# Swapping residues in a minibinder against an enterochelin esterase N-terminal domain-containing protein

The target, from Enterobacteriaceae: MLNMQQHPSAIASLRNQLAAGHIANLTDFWREAESLNVPLVTPVEGAEDEREVTFLWRARHPLQGVYLRLNRVTDKEHVEKGMMSALPETDIWTLTLRLPASYCGSYSLLEIPRHYG

The starting binder: MYEVRQYSVLEIEDDGKLLEDIPIDEEDLIDFDIEEILDIIKVLRERGLEVGKVYVFILRLESN

The predicted pose of the binder on its target:
């Protein structure tokens, strides 16, 4: 297996697509993202003790929400901080958080299925 | 260098409880607290957001 965890230009490309909300090919997007190890991790300019971490989740069935529970970062008093954003007309859910570079812990992705009557 | 891996998948019943007990190795999940997950599930339910599955991961950003 190739080590692609630290390919800054590839990570920047994916993050640019996410920020623009424009994904040319979903299959290629997910193949690239999975080869780069998810979540995507980038340095923070001027803060070597921090990282910008972009979490991604691929919806395999209809969801109305995905909640990211990140130990010591998100909390139930501020639910909105952990609610991921869906990119319209894609299966991509994403959330970017700034974390200490020393972060070591668990996180959970809580799927909230879409209900239909 | 960082490490991430999926540890487990938890399924939540309609009443907000775990479908079944899942063995958890304390040494793999130092910061894991199932009660905190159940607490957030309750809060989400109060807002009309019903959780179905919970995927648990381990994240280590600094791997010297």
């Amino acid at each position: 297996m190739l080590n692609m965890q630290q390919h800054p230009s590839a990570i920047a490309s994916l993050r640019n697509q996410l920020a623009a909300g424009h994904i040319a090919n979903l299959t290629d997007f997910w193949r690239e993202a999975e080869s780069l190890n998810v979540p995507l991790v980038t340095p923070v300019e001027g803060a070597e003790d921090e990282r910008e971490v972009t979490f991604l989740w691929r919806a395999r069935h209809p969801l109305q929400g995905v909640y990211l529970r990140l130990n010591r970062v998100t909390d139930k008093e501020h639910v909105e901080k952990g609610m991921m954003s869906a990119l319209p007309e894609t299966d991509i859910w994403t959330l970017t958080l700034r974390l200490p570079a020393s972060y070591c812990g668990s996180y959970s992705l809580l799927e909230i299925p879409r209900h239909y009557g | 260098m960082y490490e991430v891996r999926q540890y487990s998948v938890l399924e939540i019943e309609d009443d907000g409880k775990l479908l079944e007990d899942i063995p958890i190795d304390e040494e793999d999940l130092i910061d894991f607290d199932i009660e905190e997950i159940l607490d957030i599930i309750k809060v989400l339910r109060e807002r009309g957001l019903e959780v179905g599955k919970v995927y648990v991961f381990i994240l280590r950003l600094e791997s010297n």

All structures and outcomes here are computed predictions, not measurements.

## K53R, F57Y, E62R

Binder Lys53 pairs backbones with target Glu111, Phe57 lies against target Trp57, Tyr107 and Leu109, and Glu62 meets Ser102. Do these swaps make a gain-of-binding variant?

No, predicted binding is neutral, so the parent (the best design so far) stays. Arg53 and Tyr57 preserve the old contacts, probably because the chemistry changes little, while Arg62 only grazes target Ala101.

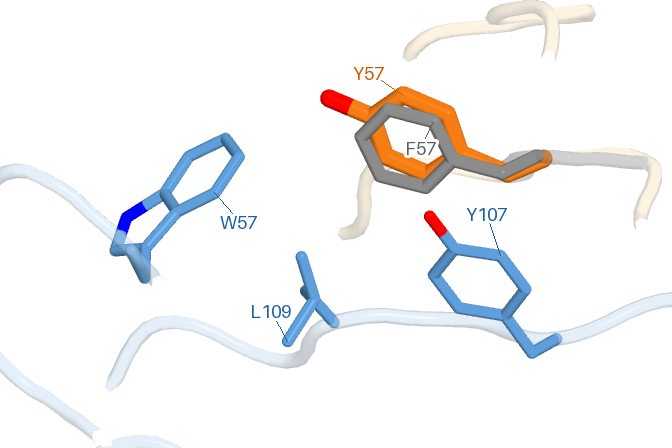
F57Y beside target Trp57, Tyr107 and Leu109, with old side chains gray, new ones orange and target residues blue. Only one of the repeated predictions is pictured each time, with dashes for its possible hydrogen bonds; only those that persist from model to model count as bonds in the text.

## L29G, R47K, E50L

Binder Leu29 brushes target Ser106, Arg47 rests on Val79, and Glu50 on His115. Are the swaps tolerated without loss of affinity?

Yes, predicted affinity is essentially unchanged. Lys47 still reaches target Val79, Gly29 makes no lasting contact, and Leu50 skims Glu111 to Pro113. The lost contacts seem peripheral.

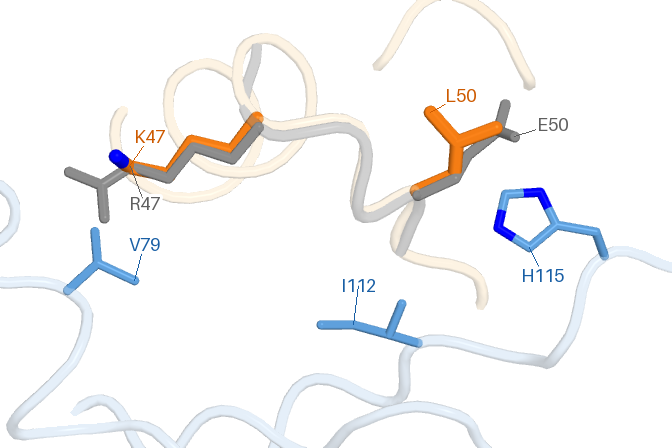
E50L and R47K near target Val79, Ile112 and His115.

## L29F, V54T, L61F

Besides Leu29, these replace binder Val54, on target Leu110, and Leu61, nestled among target Val41, Arg51, Val53, Leu99 and Tyr103. Does the target get a stronger partner?

No, a weaker one is predicted. Phe29 has no stable contact, Thr54 keeps target Leu110, and Phe61 adds Ala101. The contacts explain little, though a rigid ring at 61 or a polar group at 54 might fit poorly.

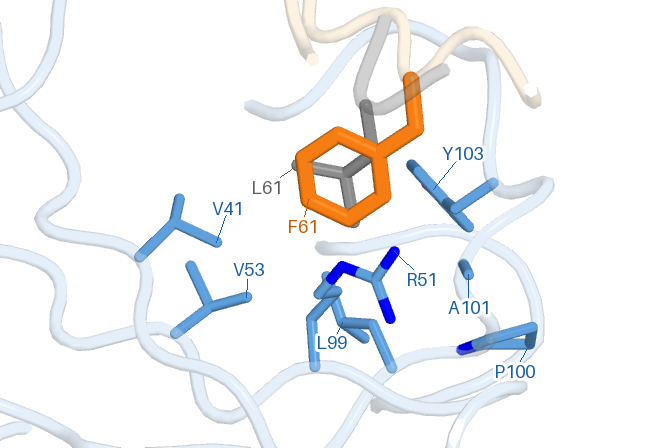
L61F among target Val41, Arg51, Val53, Leu99 and Tyr103.

## D31G, Y55F, L59F

Binder Asp31 hydrogen-bonds to target Asn71 and forms a salt bridge with Arg72. Tyr55 lies on target Trp57 and Glu111, and Leu59 on Phe55, Tyr103 and Tyr107. Do the swaps reduce the binder's hold?

No, the modelled hold is unaffected. Gly31 trades those bonds for a backbone hydrogen bond to target Arg69. Binder Phe55 keeps its contacts, and the larger Phe59 also reaches target Pro39 and Val53, so gains may offset losses.

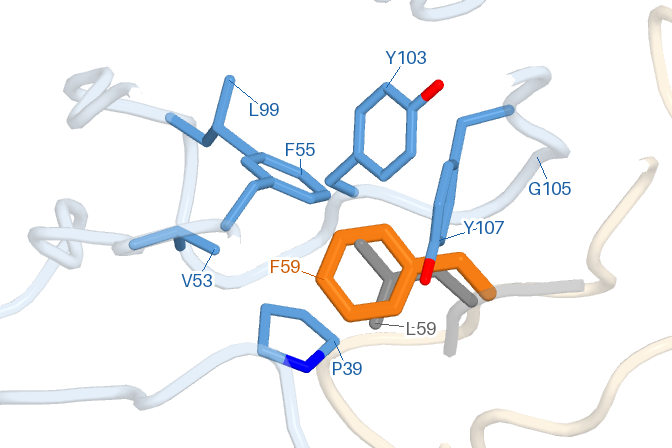
L59F with target Pro39, Val53, Phe55, Tyr103 and Tyr107.

## Y2S, L49W, V54F

Binder Tyr2 hydrogen-bonds to the target backbone at Leu36, Asn37 and Pro39, while Leu49 touches Ile112 and Val54 touches Leu110. Gain, loss or no change?

No change is predicted. Ser2 gives up those bonds, Trp49 adds target Met83, and Phe54 stays on Leu110. Either the tyrosine matters little or the added bulk compensates.

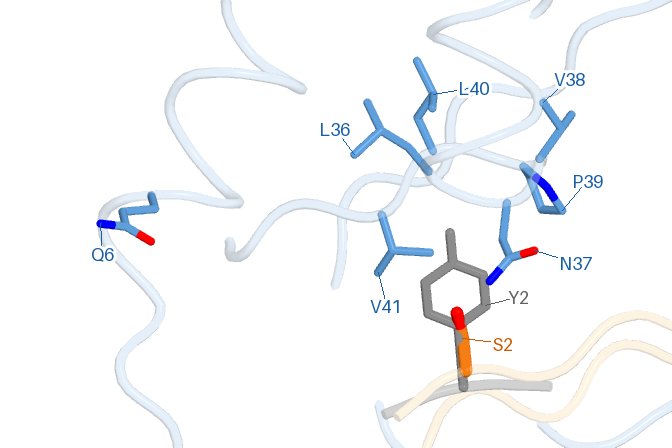
Y2S beside target Leu36, Asn37, Pro39 and Val41.

## V4L, L44G, V51H

Binder Val4 contacts target Pro39 and Tyr107, helix residue Leu44 sits on Tyr67, and Val51 on Leu110. Should this count as a gain-of-binding variant?

No, it loses a great deal of predicted binding. Leu4 keeps its partners, but Gly44 leaves target Tyr67 and His51 only brushes Leu110. Lost hydrophobic cover is the likely cost, and glycine may also loosen the helix.

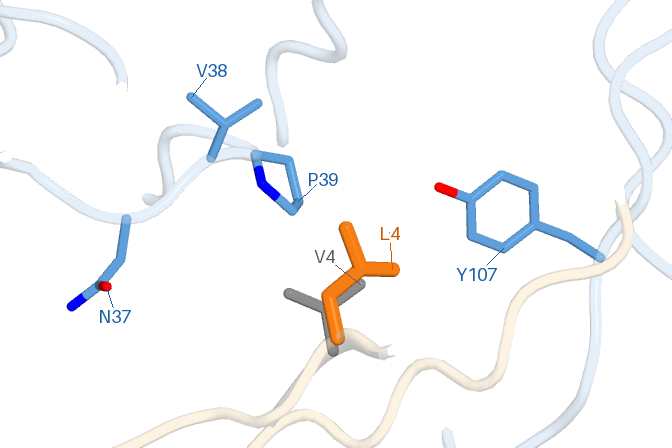
V4L next to target Pro39 and Tyr107.

## F32Y, I40A, L44E

Binder Phe32 grazes target Ser106. Ile40 and Leu44 both lean on target Tyr67, with Ile40 also meeting Lys76. Does affinity survive the swaps?

No, predicted affinity falls sharply. Tyr32 remains marginal, while Ala40 now meets target Arg69 and Glu44 meets Ile112. Both abandon Tyr67, suggesting that a small side chain and a charged one are poor cover for its ring.

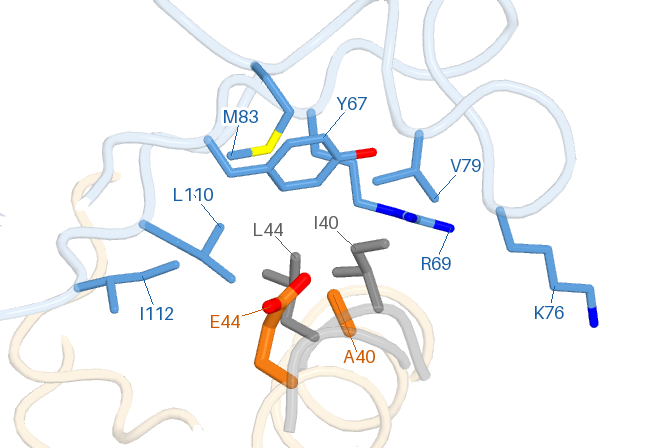
I40A and L44E around target Tyr67, Arg69, Lys76 and Ile112.

## D31Q, I37E, V56Y

Binder Asp31 engages target Asn71 and Arg72, Ile37 rests against Arg69, and Val56 skims Tyr107 and Ser108. Is this variant a stronger partner than the parent?

No, it is computed to be equivalent. Gln31 loses the salt bridge, and Tyr56 settles on target Ser108. Glu37 hydrogen-bonds to Ser108 and takes over binder Glu36's salt bridge with target Arg69, so the exchanges probably even out.

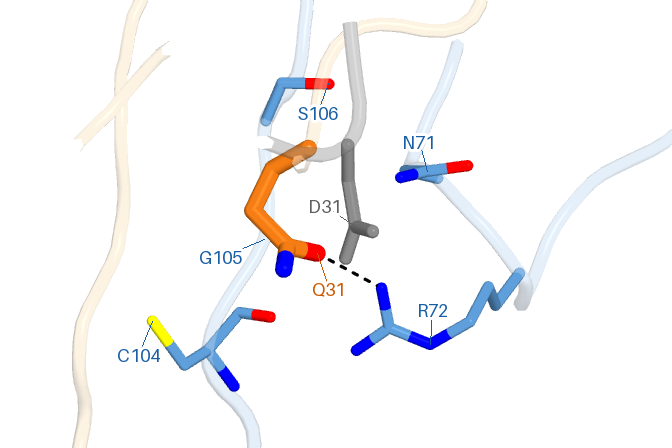
D31Q near target Asn71, Arg72 and Ser106.

## E36V, E50Q, L61M

Binder Glu36 pairs with target Arg69, Glu50 touches His115, and Leu61 fills the pocket by Val41 and Tyr103. Do these swaps loosen the hold?

No, the predicted hold is about the same. Val36 cannot form the salt bridge, and Gln50 shifts to target Tyr116. Met61 exchanges target Leu99 for Ala101 and, being flexible and nonpolar, plausibly stands in for leucine.

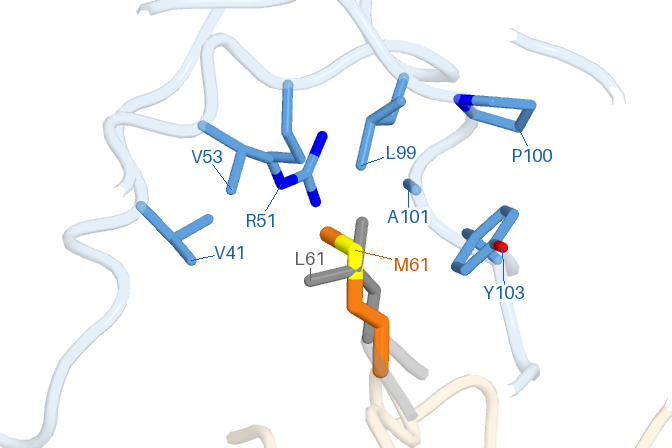
L61M among target Val41, Val53, Leu99, Ala101 and Tyr103.

## R47G, E50L, E62P

Binder Arg47, Glu50 and Glu62 touch target Val79, His115 and Ser102, respectively. Is the result a gain, a loss or neither?

A predicted gain, and this variant becomes the parent. Gly47 has no lasting contact, and Leu50 and Pro62 only brush the target. Elsewhere, binder Tyr2 and Asp31 add hydrogen bonds to target Gln6 and Arg69. The swapped residues' contacts do not explain the gain, and E50L appeared earlier in a neutral variant.

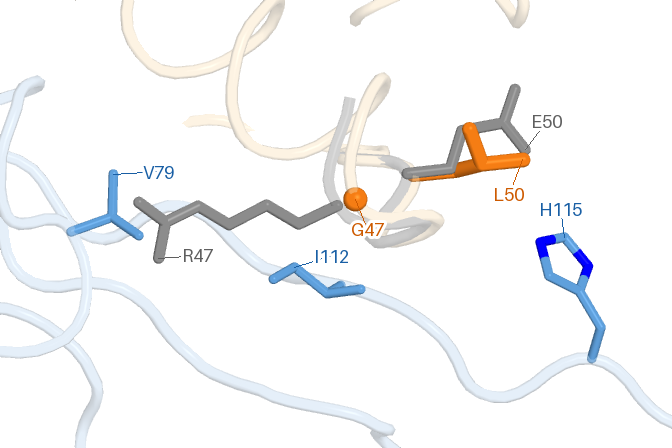
E50L and R47G near target Val79, Ile112 and His115.

## F32D, Y55H, R60Y

In the new parent, Phe32 grazes target Arg69 and Ser106, Tyr55 lies on Trp57 and Glu111, and Arg60 on Cys104. Do the swaps gain binding?

No, they lose predicted binding. His55 and Tyr60 keep their partners, but Asp32 has none, and binder Ile30 loses its backbone bonds to target Ser106. A disturbed loop could be responsible, as could the smaller, more polar ring at 55.

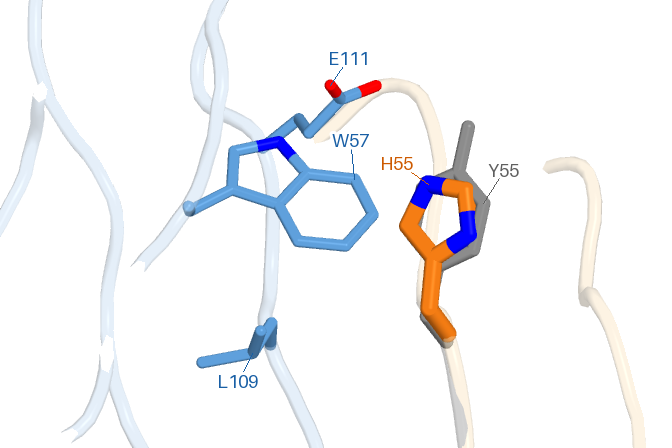
Y55H with target Trp57, Leu109 and Glu111.

## V54L, F57M, P62E

Binder Val54 meets target Leu110, Phe57 spans target Trp57, Tyr107 and Leu109, and Pro62 skims Ala101 and Ser102. Are these swaps tolerated?

No, much of the predicted affinity is lost. Leu54 keeps its contact and Glu62 stays peripheral, but Met57 reaches only target Tyr107. Losing the ring against target Trp57 and Leu109 is a likely cause, though no variant isolates it.

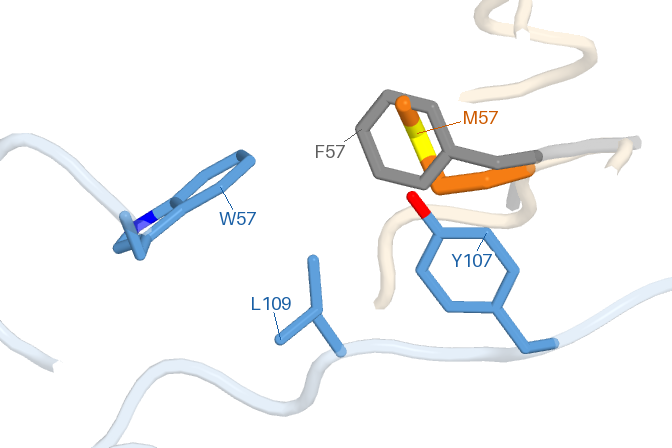
F57M facing target Trp57, Tyr107 and Leu109.

## E36D, F57Y, P62R

Binder Glu36 forms a salt bridge with target Arg69, Phe57 covers the patch around target Trp57, and Pro62 brushes Ala101 and Ser102. Does this variant give the target a stronger partner?

Yes, a stronger one is predicted, and it becomes the parent. Asp36 bridges both target Arg69 and Lys76, Tyr57 keeps Trp57 and Tyr107 but not Leu109, and Arg62 rests on Ser102. Tyr57 and Arg62 featured in an earlier neutral variant, which hints at the improved charge pairing, although that parent differed.

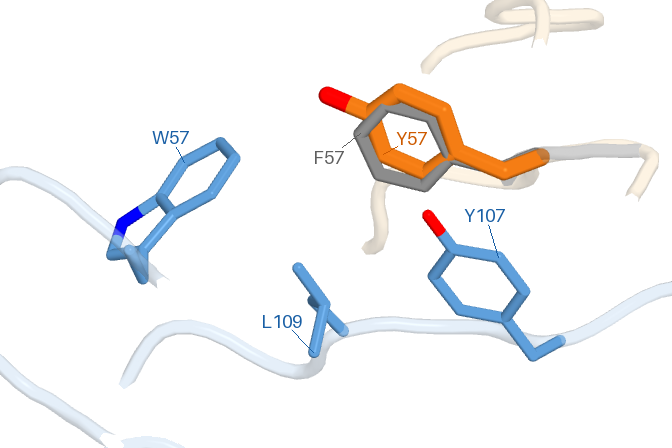
F57Y against target Trp57, Tyr107 and Leu109.

## L44H, L49M, R60K

Binder Leu44 sits on target Tyr67, Leu49 on Gln64 and Ile112, and Arg60 on Cys104. Is the hold reduced?

Yes, the predicted hold is greatly reduced. The variant cannot be placed reliably on the target, so its contacts are unknown. The other swaps are conservative, making the more polar His44 the main suspect, in line with earlier losses involving this position.

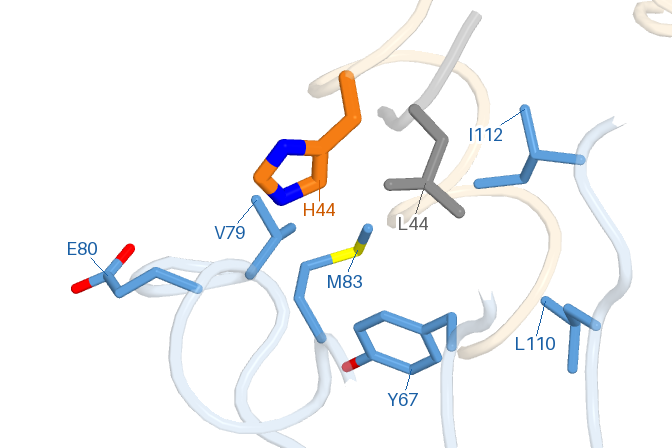
L44H, overlaid on the parent's pose, near target Tyr67, Leu110 and Ile112.

## I40L, Y55F, L61R

Binder Ile40 touches target Tyr67 and Arg69, Tyr55 lies on Trp57 and Glu111, and Leu61 occupies the pocket beside Arg51. Gain, loss or no change?

A predicted loss. Leu40 adds target Lys76 and Leu110, and binder Phe55 keeps its contacts. Arg61 hydrogen-bonds to target Ala101's backbone but gives up the nonpolar contacts and brings positive charge close to Arg51, which probably outweighs that bond.

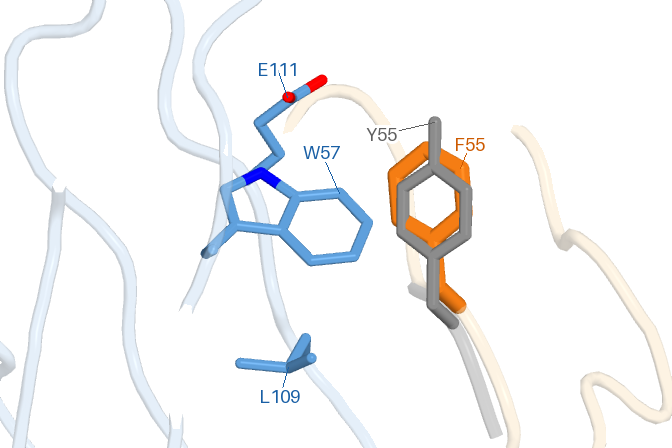
Y55F beside target Trp57, Leu109 and Glu111.

## L50E, Y55L, Y57F

Binder Leu50 skims the target around Ile112, while Tyr55 and Tyr57 both press on target Trp57. Is this a gain-of-binding variant?

No, predicted binding drops steeply. Glu50 remains marginal, Leu55 keeps target Trp57 but loses side-chain contact with Glu111, and Phe57 exchanges Trp57 for Leu109. Earlier parents carried Glu50 and Phe57, so suspicion falls on the missing ring at 55, without proof.

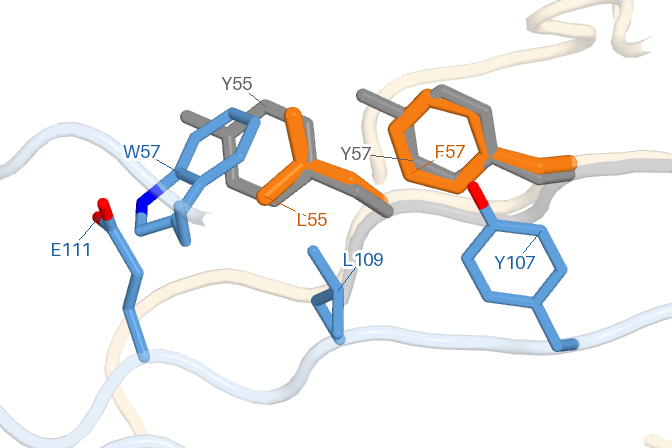
Y57F and Y55L with target Trp57, Tyr107, Leu109 and Glu111.

## What does this target want from a binder?

The best predicted design carries E36D, R47G, E50L, F57Y and E62R: MYEVRQYSVLEIEDDGKLLEDIPIDEEDLIDFDIEDILDIIKVLREGGLLVGKVYVYILRLRSN

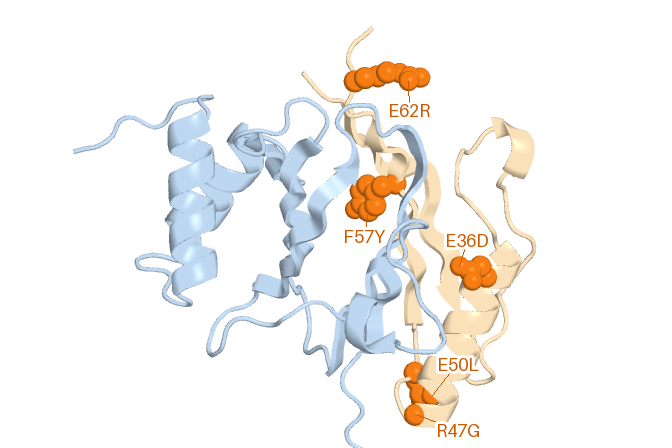
The final complex, with the target pale blue, the binder pale orange and changed side chains as orange spheres.

The predictions favor a binder strand, residues 52 to 61, that pairs backbones with the target from Glu111 to Tyr103. Along it, they favor tyrosine or phenylalanine at binder positions 55 and 57, against target Trp57. Position 59 suits leucine or phenylalanine, and position 61 leucine or methionine.

On the binder's helix, they favor sizeable hydrophobic side chains at 40 and 44 over target Tyr67, with aspartates at 36 and 39 facing target Arg69 and Lys76. Binder positions 47, 50 and 62 appear permissive.

They disfavor glycine or polar residues at binder position 44, non-aromatic residues at 55 or 57, and positive charge at 61 beside target Arg51. Because the swaps always come in groups, each preference remains an inference.